# Fitting a minibinder to a bacterial monooxygenase

A surface that mixes nonpolar side chains, charges and exposed backbone poses an awkward chemical problem. A binder must bury the nonpolar parts while compensating polar groups for the water they lose. Here an 83-residue minibinder addresses such a site on a bacterial antibiotic biosynthesis monooxygenase. All structures and outcomes are computed, with changes in binding taken from an assessment of each modelled interface rather than from experiment.

Target sequence: MGIARQYVLKAAPGRGDELATALRALADRVRAVPGCEGVEILGDLADEHRFVLLERWASMEAHKRSADLLPKDSFAEVMSILGAKPEAANLTPLHSS

Starting binder: MEEYKRLFDGKVVFARDEDGNEYALWAFVEDDKLILYDMPRDIEAEVLSIRKEGRAYRAIVRVNGKEIMILLSFLKAELEALQ

Predicted complex (target, then binder):
């Protein structure tokens, strides 16, 4: 069953553009992992520092394996830019059009 | 402990556990506790004690009810050199 991994991320003050750039680089790396079906980065129109990173995985198992398949420092640049704790969730798609 | 909370808060640290597993973790202070967060695995480790040990830091952390020792460094290369 396909799943979505969602992160809600907030950049430290003044670092929104930097976070967007780092997220694009992370997305390219994640997209290449076996079992990844897509990655989207969404910016909050009301808060220039708030972003959503949405990863689609063929299964929960594919997502779990990705942590071991990615270089150990894959998330380091993104984390270095954050101004608040990320919110993370594993989600099941209920509807797609 | 208070000085380490200030030093680590908002920083990325590189870690190695006793089994040789390596991590990039986000350190932050929440509810007067120093937490190390593994973003892709969604795992939090509470720092119980920490001391500087050469160029690195030795920490005892609680994760999932267990206490383990980890080595920490602000520089990936410093941690790798400790092998």
């Amino acid at each position: 069953m396909g799943i979505a991994r969602q992160y809600v991320l907030k950049a430290a003050p003044g670092r929104g553009d930097e976070l967007a750039t780092a997220l694009r680089a992370l997305a390219d790396r994640v997209r290449a992992v076996p079992g990844c079906e897509g990655v989207e980065i969404l910016g909050d129109l009301a808060d220039e520092h708030r972003f959503v990173l949405l990863e689609r995985w063929a299964s929960m198992e594919a997502h779990k394996r990705s942590a071991d398949l990615l270089p150990k420092d894959s998330f380091a640049e993104v984390m270095s830019i954050l101004g608040a704790k990320p919110e993370a969730a594993n989600l099941t798609p209920l509807h797609s059009s | 402990m208070e000085e380490y909370k200030r030093l680590f808060d908002g920083k990325v640290v590189f870690a190695r556990d006793e089994d040789g597993n390596e991590y990039a973790l986000w350190a932050f202070v929440e509810d007067d506790k120093l937490i190390l967060y593994d973003m892709p695995r969604d795992i939090e480790a509470e720092v119980l004690s920490i001391r500087k040990e050469g160029r690195a830091y030795r920490a005892i952390v609680r994760v999932n009810g267990k206490e383990i020792m980890i080595l920490l460094s602000f520089l990936k290369a410093e941690l790798e050199a400790l092998q």

Every substitution is in the binder, and target residues are identified as such. Each mutant is built on the running best, initially the starting binder, and is compared with it.

## The second strand and the central loop

The first mutant combines Leu25 to Ile, Glu30 to Tyr, Arg41 to Leu and Glu44 to Asp. Leu25 and Glu30 only graze the target. Arg41, in the central loop, hydrogen-bonds to the backbone of target Ala67 and pairs with target Asp68, while Glu44 pairs with target Lys85. Think of this set as a large downgrade to predicted binding. No reliable pose emerges, although leucine's inability to make either polar bond of Arg41 is one possible cause.

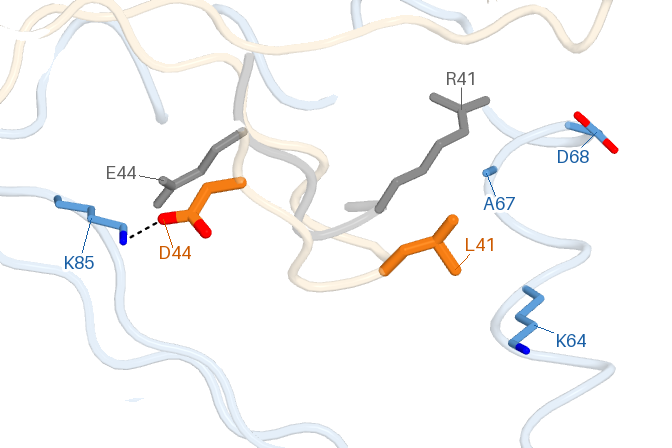
Arg41 to Leu and Glu44 to Asp near target Ala67, Asp68 and Lys85, with old side chains gray, new ones orange and target residues blue. In every panel, a dashed line is a polar contact in that particular model; the discussion ignores those that don't recur across predictions.

Ala24 to Asp comes with Pro40 to Tyr. The alanine lies lightly against the target helix around Ala76, and the proline rests on target Phe75. Scoring the pair suggests much poorer binding. Tyr40 reaches target Ala67 and Phe75, but Arg41 loses both polar bonds and Trp26 loses its hydrogen bond to the backbone of target Met79. The bulky ring may displace the loop, and aspartate may be costly to bury.

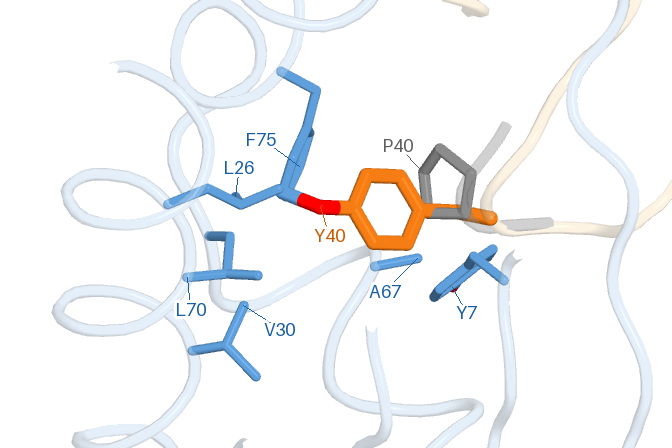
Pro40 to Tyr among target Tyr7, Ala67, Leu70 and Phe75.

Phe14 to Lys and Leu25 to Met replace a first-strand ring lying on target Ala76 and a side chain skimming target Met79. Judged against the running best, they confer essentially no change in predicted binding. Lys14 finds no lasting partner and Met25 remains marginal, so the ring appears dispensable. Neither substitution is kept.

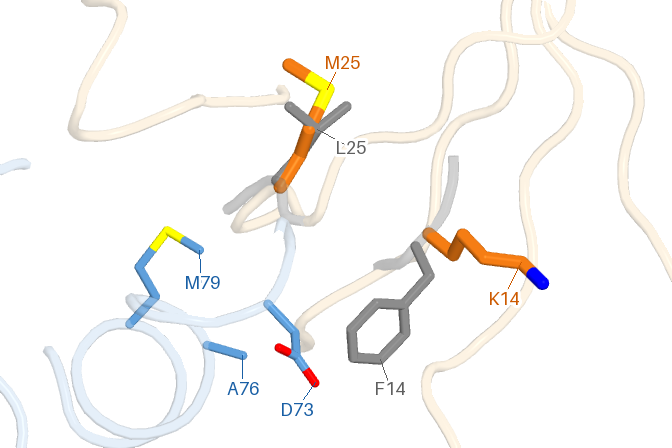
Phe14 to Lys and Leu25 to Met beside target Asp73, Ala76 and Met79.

The next mutant joins Tyr4 to Phe, away from the interface, with Ala24 to Thr, Pro40 to Arg and Arg41 to Ser. These last three replace the light helix contact, the packing on target Phe75 and the bonds to target Ala67 and Asp68. Think of the combination as a downgrade to modelled binding. Thr24 hydrogen-bonds to the backbone of target Lys72, and Arg40 to target Arg5 and Ser66, but Ser41 makes little contact and Val12 slips off target Ala76 and Ser80. The new bonds apparently fail to repay the losses.

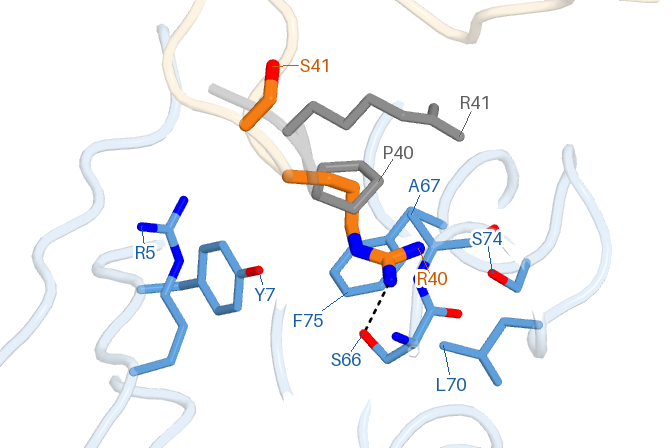
Pro40 to Arg and Arg41 to Ser near target Arg5, Ser66, Ala67 and Phe75.

## The flanking strands

Val12 to Glu, Glu30 to Leu, Tyr37 to Trp and Lys76 to Arg are made together. Val12 sits against target Ala76, Met79 and Ser80, Glu30 brushes target Lys85, Tyr37 covers target Pro86, and Lys76 pairs with target Asp73. Scoring this mutant suggests far poorer binding. The complex cannot be placed with confidence. Burying a carboxylate in the largely nonpolar niche of Val12 is a plausible penalty.

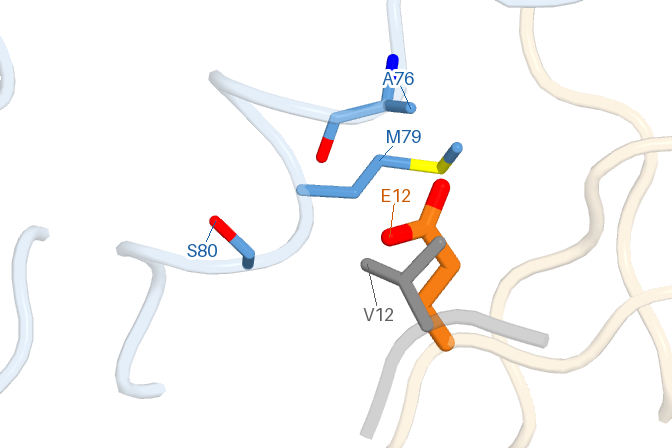
Val12 to Glu against target Ala76, Met79 and Ser80.

Val12 to Ile returns to that niche, alongside Glu22 to Met, Pro40 to Ala and Glu44 to Arg, which replace residues touching target Lys72, Phe75 and Lys85, respectively. Judged against the running best, the four confer sharply diminished predicted binding. Ile12 retains only target Met79, Met22 makes little contact, and Ala40 still meets target Phe75. Arg44 has no partner, consistent with placing a positive charge near a lysine. Altered contacts elsewhere suggest that the whole sheet has shifted.

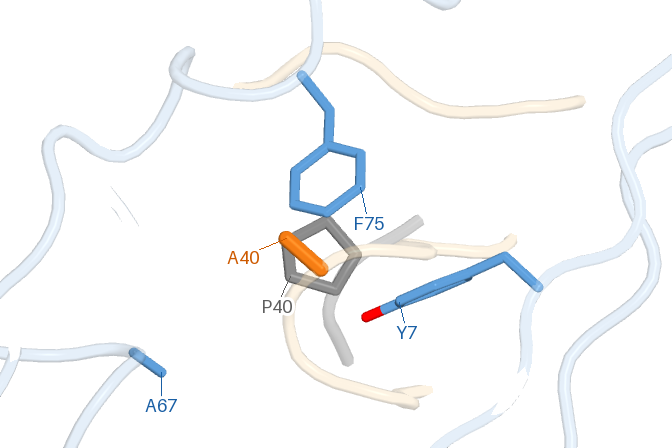
Pro40 to Ala near target Tyr7, Ala67 and Phe75.

Tyr37 to Lys and Lys76 to Tyr exchange the residue types facing target Pro86 and Asp73. Think of the exchange as an expected downgrade to binding. Neither new side chain holds a contact, and Met39 leaves target Leu9. Aromatic rings pack well on proline, which a flexible lysine probably cannot match, though the lost salt bridge may also contribute.

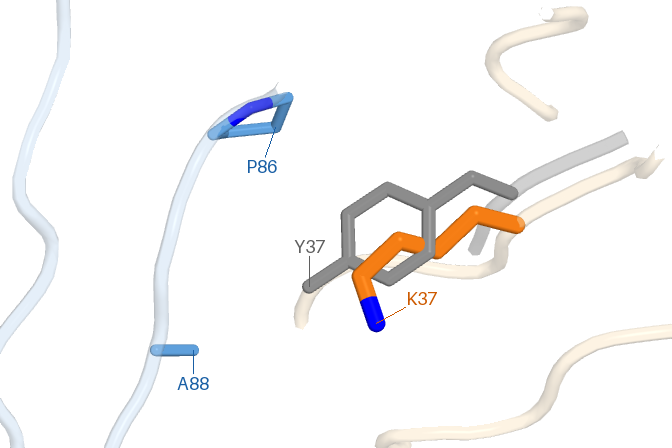
Tyr37 to Lys beside target Pro86 and Ala88.

## The loops and their neighbours

Leu75 to Phe and Leu79 to Arg alter a loop and the binder's second helix, where neither leucine touches the target consistently. Scoring the pair suggests better binding, and it becomes the running best. Binder Phe75 now lies on target Ala76 and Ser80, while Arg79 has no steady partner. Glu22 gains a salt bridge to target Lys72, and Lys76 loses its own to target Asp73. The larger ring may extend coverage of the target helix, although its effect is not isolated.

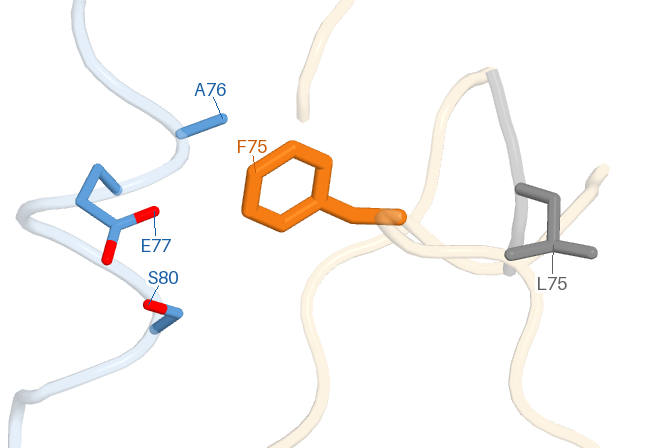
Leu75 to Phe near target Ala76, Glu77 and Ser80, with the old binder laid onto the new pose.

Arg41 to Lys and Glu44 to Pro change the partners of target Ala67, Asp68 and Lys85. Judged against the running best, they confer greatly diminished binding in the prediction. Lys41 keeps the salt bridge but misses the backbone hydrogen bond, perhaps because lysine lacks arginine's broad array of donors. Pro44 cannot pair with target Lys85 and may also distort its strand.

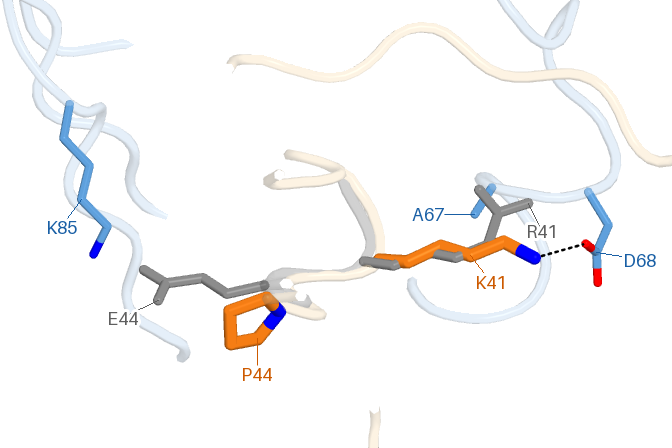
Arg41 to Lys and Glu44 to Pro near target Ala67, Asp68 and Lys85.

Phe14 to Glu accompanies Met39 to Val. Phe14 now touches target Lys72 and Asp73, while Met39 lies among target Tyr7, Leu9, Phe75, Met79 and Pro86 and forms a backbone hydrogen bond to target Arg5. Think of this mutant as neutral for predicted binding, leaving the running best in place. Glu14 pairs with target Lys72, and Val39 keeps all its predecessor's partners except target Leu9. The pocket seems to accept a shorter nonpolar residue, unless new salt bridges mask a cost, including that of a lost hydrogen bond from Trp26.

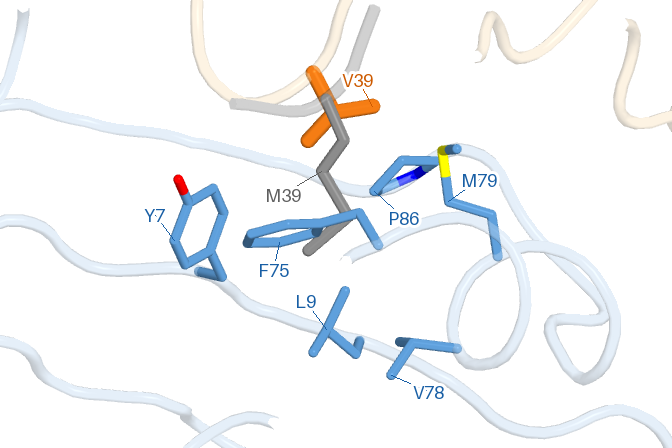
Met39 to Val among target Tyr7, Leu9, Phe75, Met79 and Pro86.

Ala24 to Asn and Trp26 to Met both lie on the second strand. Ala24 skims the target helix, whereas Trp26 bonds to the backbone of target Met79 and spreads over target Ala84, Lys85 and Pro86. Scoring them suggests poorer binding. Asn24 gains a hydrogen bond to the backbone of target Lys72, but Met26 offers only packing. Loss of the indole's donor and breadth, or crowding at position 24, could be responsible.

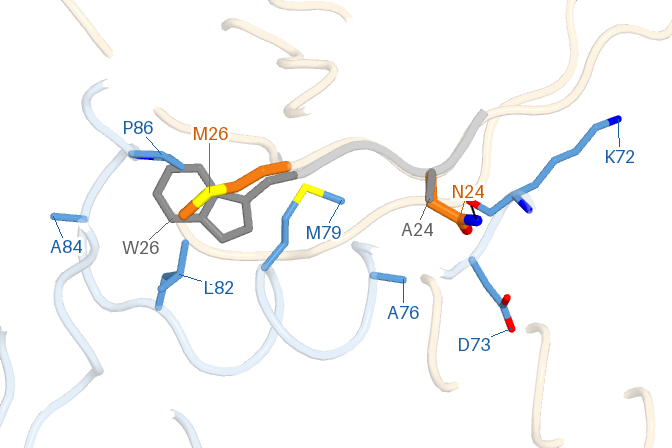
Trp26 to Met and Ala24 to Asn along target Lys72, Ala76, Met79 and Leu82.

Phe28 to Gln removes a ring lying against target Lys85, and Asp42 to Trp enlarges a residue just within reach of target Arg5 and Ala88. Judged against the running best, the pair confers much weaker modelled binding. With no dependable pose, lost packing cannot be distinguished from obstruction by the tryptophan.

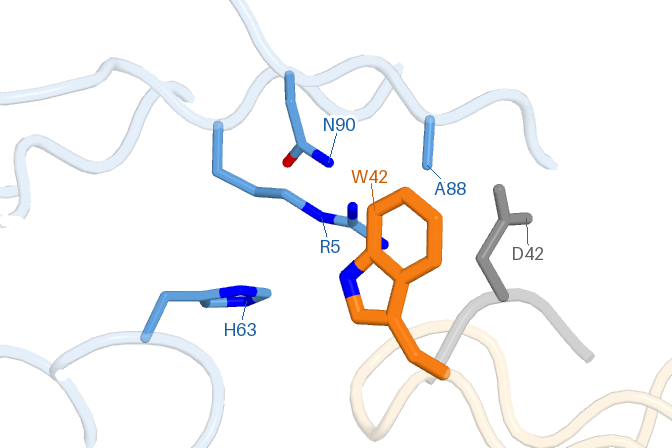
Asp42 to Trp near target Arg5, His63 and Ala88.

Arg41 to Lys recurs with binder Phe75 to Met, changing the residue bonded to target Ala67 and Asp68 and the ring on target Ala76 and Ser80. Think of this as a predicted downgrade to binding. Lys41 again misses the backbone bond, and Met75 reaches only target Ala76. The repeated loss suggests that charge alone is insufficient at position 41, though reduced helix coverage may share the blame.

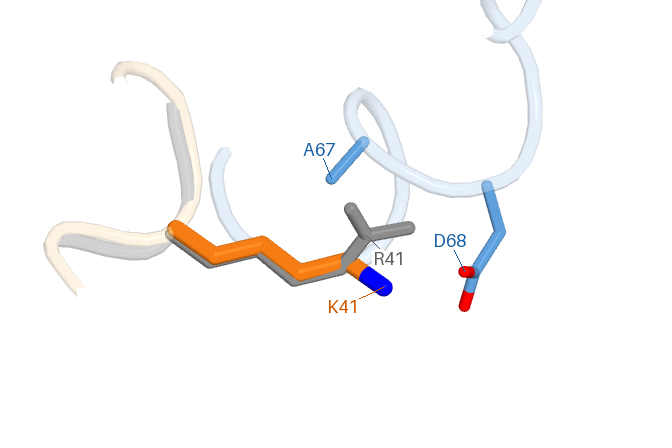
Arg41 to Lys beside target Ala67 and Asp68.

## Around the target helix

Trp26 to Arg replaces the indole bonded to target Met79, while Ala77 to Ser changes a loop residue with no regular contact. Scoring this mutant suggests better binding, so both substitutions enter the running best. Arg26 hydrogen-bonds to the backbones of target Met79 and Leu82, and Ser77 holds no steady contact. Glu30 also gains a salt bridge to target Lys85. Carbonyls at the end of a helix often lack partners, and the guanidinium probably suits them by bridging two at once.

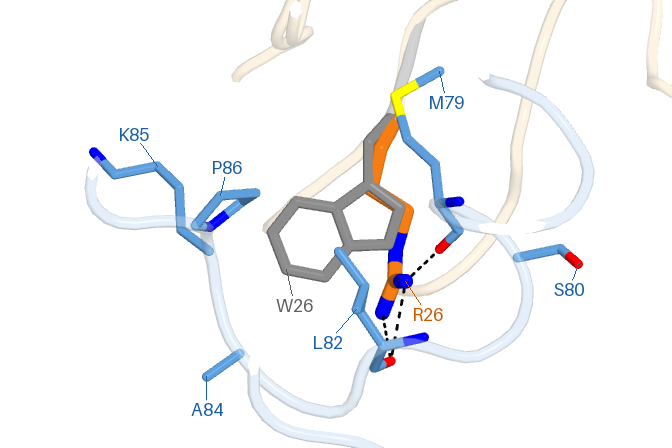
Trp26 to Arg near target Met79, Leu82, Ala84 and Lys85.

Arg26 to His and Pro40 to Gly replace that bridging residue and the proline, which packs on target Phe75 and now bonds through its backbone to target Arg5. Judged against the running best, they confer far weaker predicted binding. His26 touches target Met79 without either hydrogen bond, and Gly40 makes only glancing contacts. Histidine may be too short, and glycine may leave the loop too mobile.

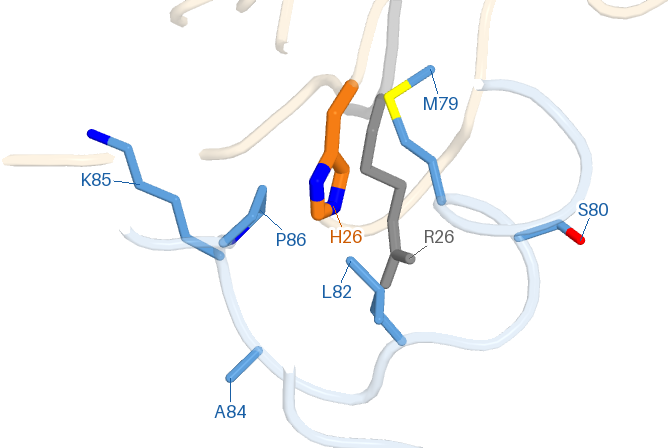
Arg26 to His near target Met79, Ser80 and Leu82.

Val12 to Trp, Phe14 to Trp, Arg41 to Trp and Asp42 to Glu form the next mutant. The first two residues face the target helix and the adjoining target Asp73, Arg41 holds target Ala67 and Asp68, and Asp42 grazes target Arg5. Think of the set as a severe downgrade to expected binding. No credible pose results, possibly because the indoles crowd the interface and the arginine's salt bridge is forfeited.

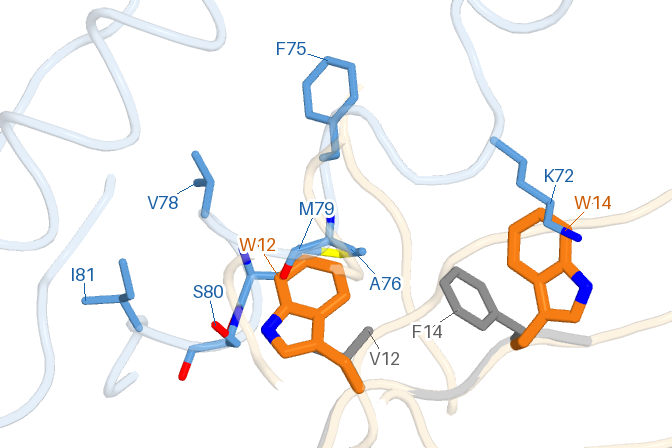
Val12 to Trp and Phe14 to Trp near target Lys72, Ala76, Met79 and Ser80, with the mutant laid onto the earlier design's pose.

Phe14 to Leu, at the contact with target Asp73, comes with Met69 to Arg, Glu78 to Lys and Ala81 to Leu, where the original residues have no steady target partners. Scoring the four suggests better binding, and all pass into the running best. Lys78 packs on target Glu77 and makes a backbone hydrogen bond with it, while Leu14 barely reaches the target and Arg69 and Leu81 make no lasting contact. Reversing the charge near a glutamate plausibly helps. The contacts explain the gain only partly, since Arg79 also approaches the like charge of target Arg15.

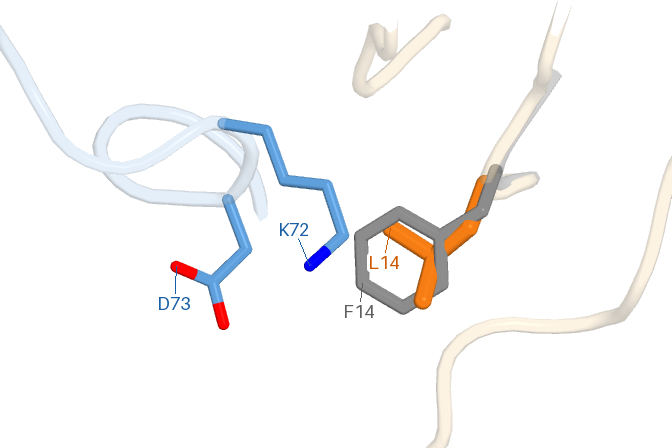
Phe14 to Leu beside target Lys72 and Asp73.

Leu25 to Phe, Arg41 to Glu, Ser77 to Gly and Lys78 to Arg are combined. Leu25 and Ser77 are marginal contacts, Arg41 binds target Ala67 and Asp68, and Lys78 meets target Glu77. Judged against the running best, this mutant confers greatly diminished computed binding. Glu41 retains only packing on target Ala67 and probably repels target Asp68. Phe25 stays marginal, Gly77 and Arg78 lose contact, and Glu22 separates from target Lys72.

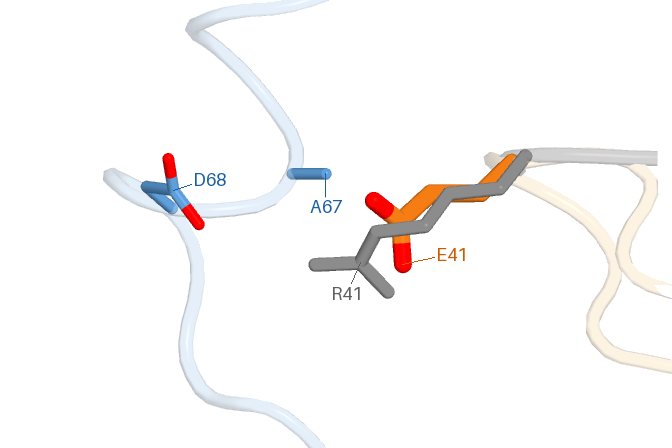
Arg41 to Glu beside target Ala67 and Asp68.

## What the target asks of a binder

The best design overall carries Leu14, Arg26, Arg69, Phe75, Ser77, Lys78, Arg79 and Leu81. Its interface is modelled with confidence, and its predicted binding far exceeds that of the starting binder.

Final binder: MEEYKRLFDGKVVLARDEDGNEYALRAFVEDDKLILYDMPRDIEAEVLSIRKEGRAYRAIVRVNGKEIRILLSFFKSKRELLQ

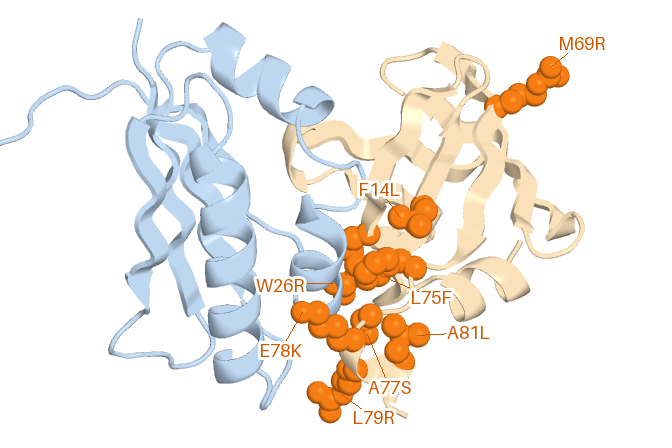
The final complex, with the target pale blue, the binder pale orange and side chains that differ from the start shown as orange spheres.

Because substitutions always come in groups, each positional preference is an inference. The predictions favor a nonpolar centre, with compact Val12 and Ala24 against the target helix, Met39 or possibly valine in the pocket lined by target Tyr7, Phe75 and Met79, and Pro40 on target Phe75. Aromatic rings suit binder positions 28 and 37, over target Lys85 and Pro86, and position 75, over target Ala76. Position 14 is comparatively permissive.

Around this centre, they favor arginines that can reach target backbone, Arg26 at the helix end and Arg41 beside target Ala67 and Asp68. Acidic Glu22 complements target Lys72, as Glu30 and Glu44 do target Lys85. On the binder's second helix, Lys78 meets target Glu77, and Arg79 pairs with target Glu18 in the final model.

The predictions argue against bulk or charge at positions 12 and 24, against replacing Pro40 or Glu44, and against giving up Arg41, even for lysine.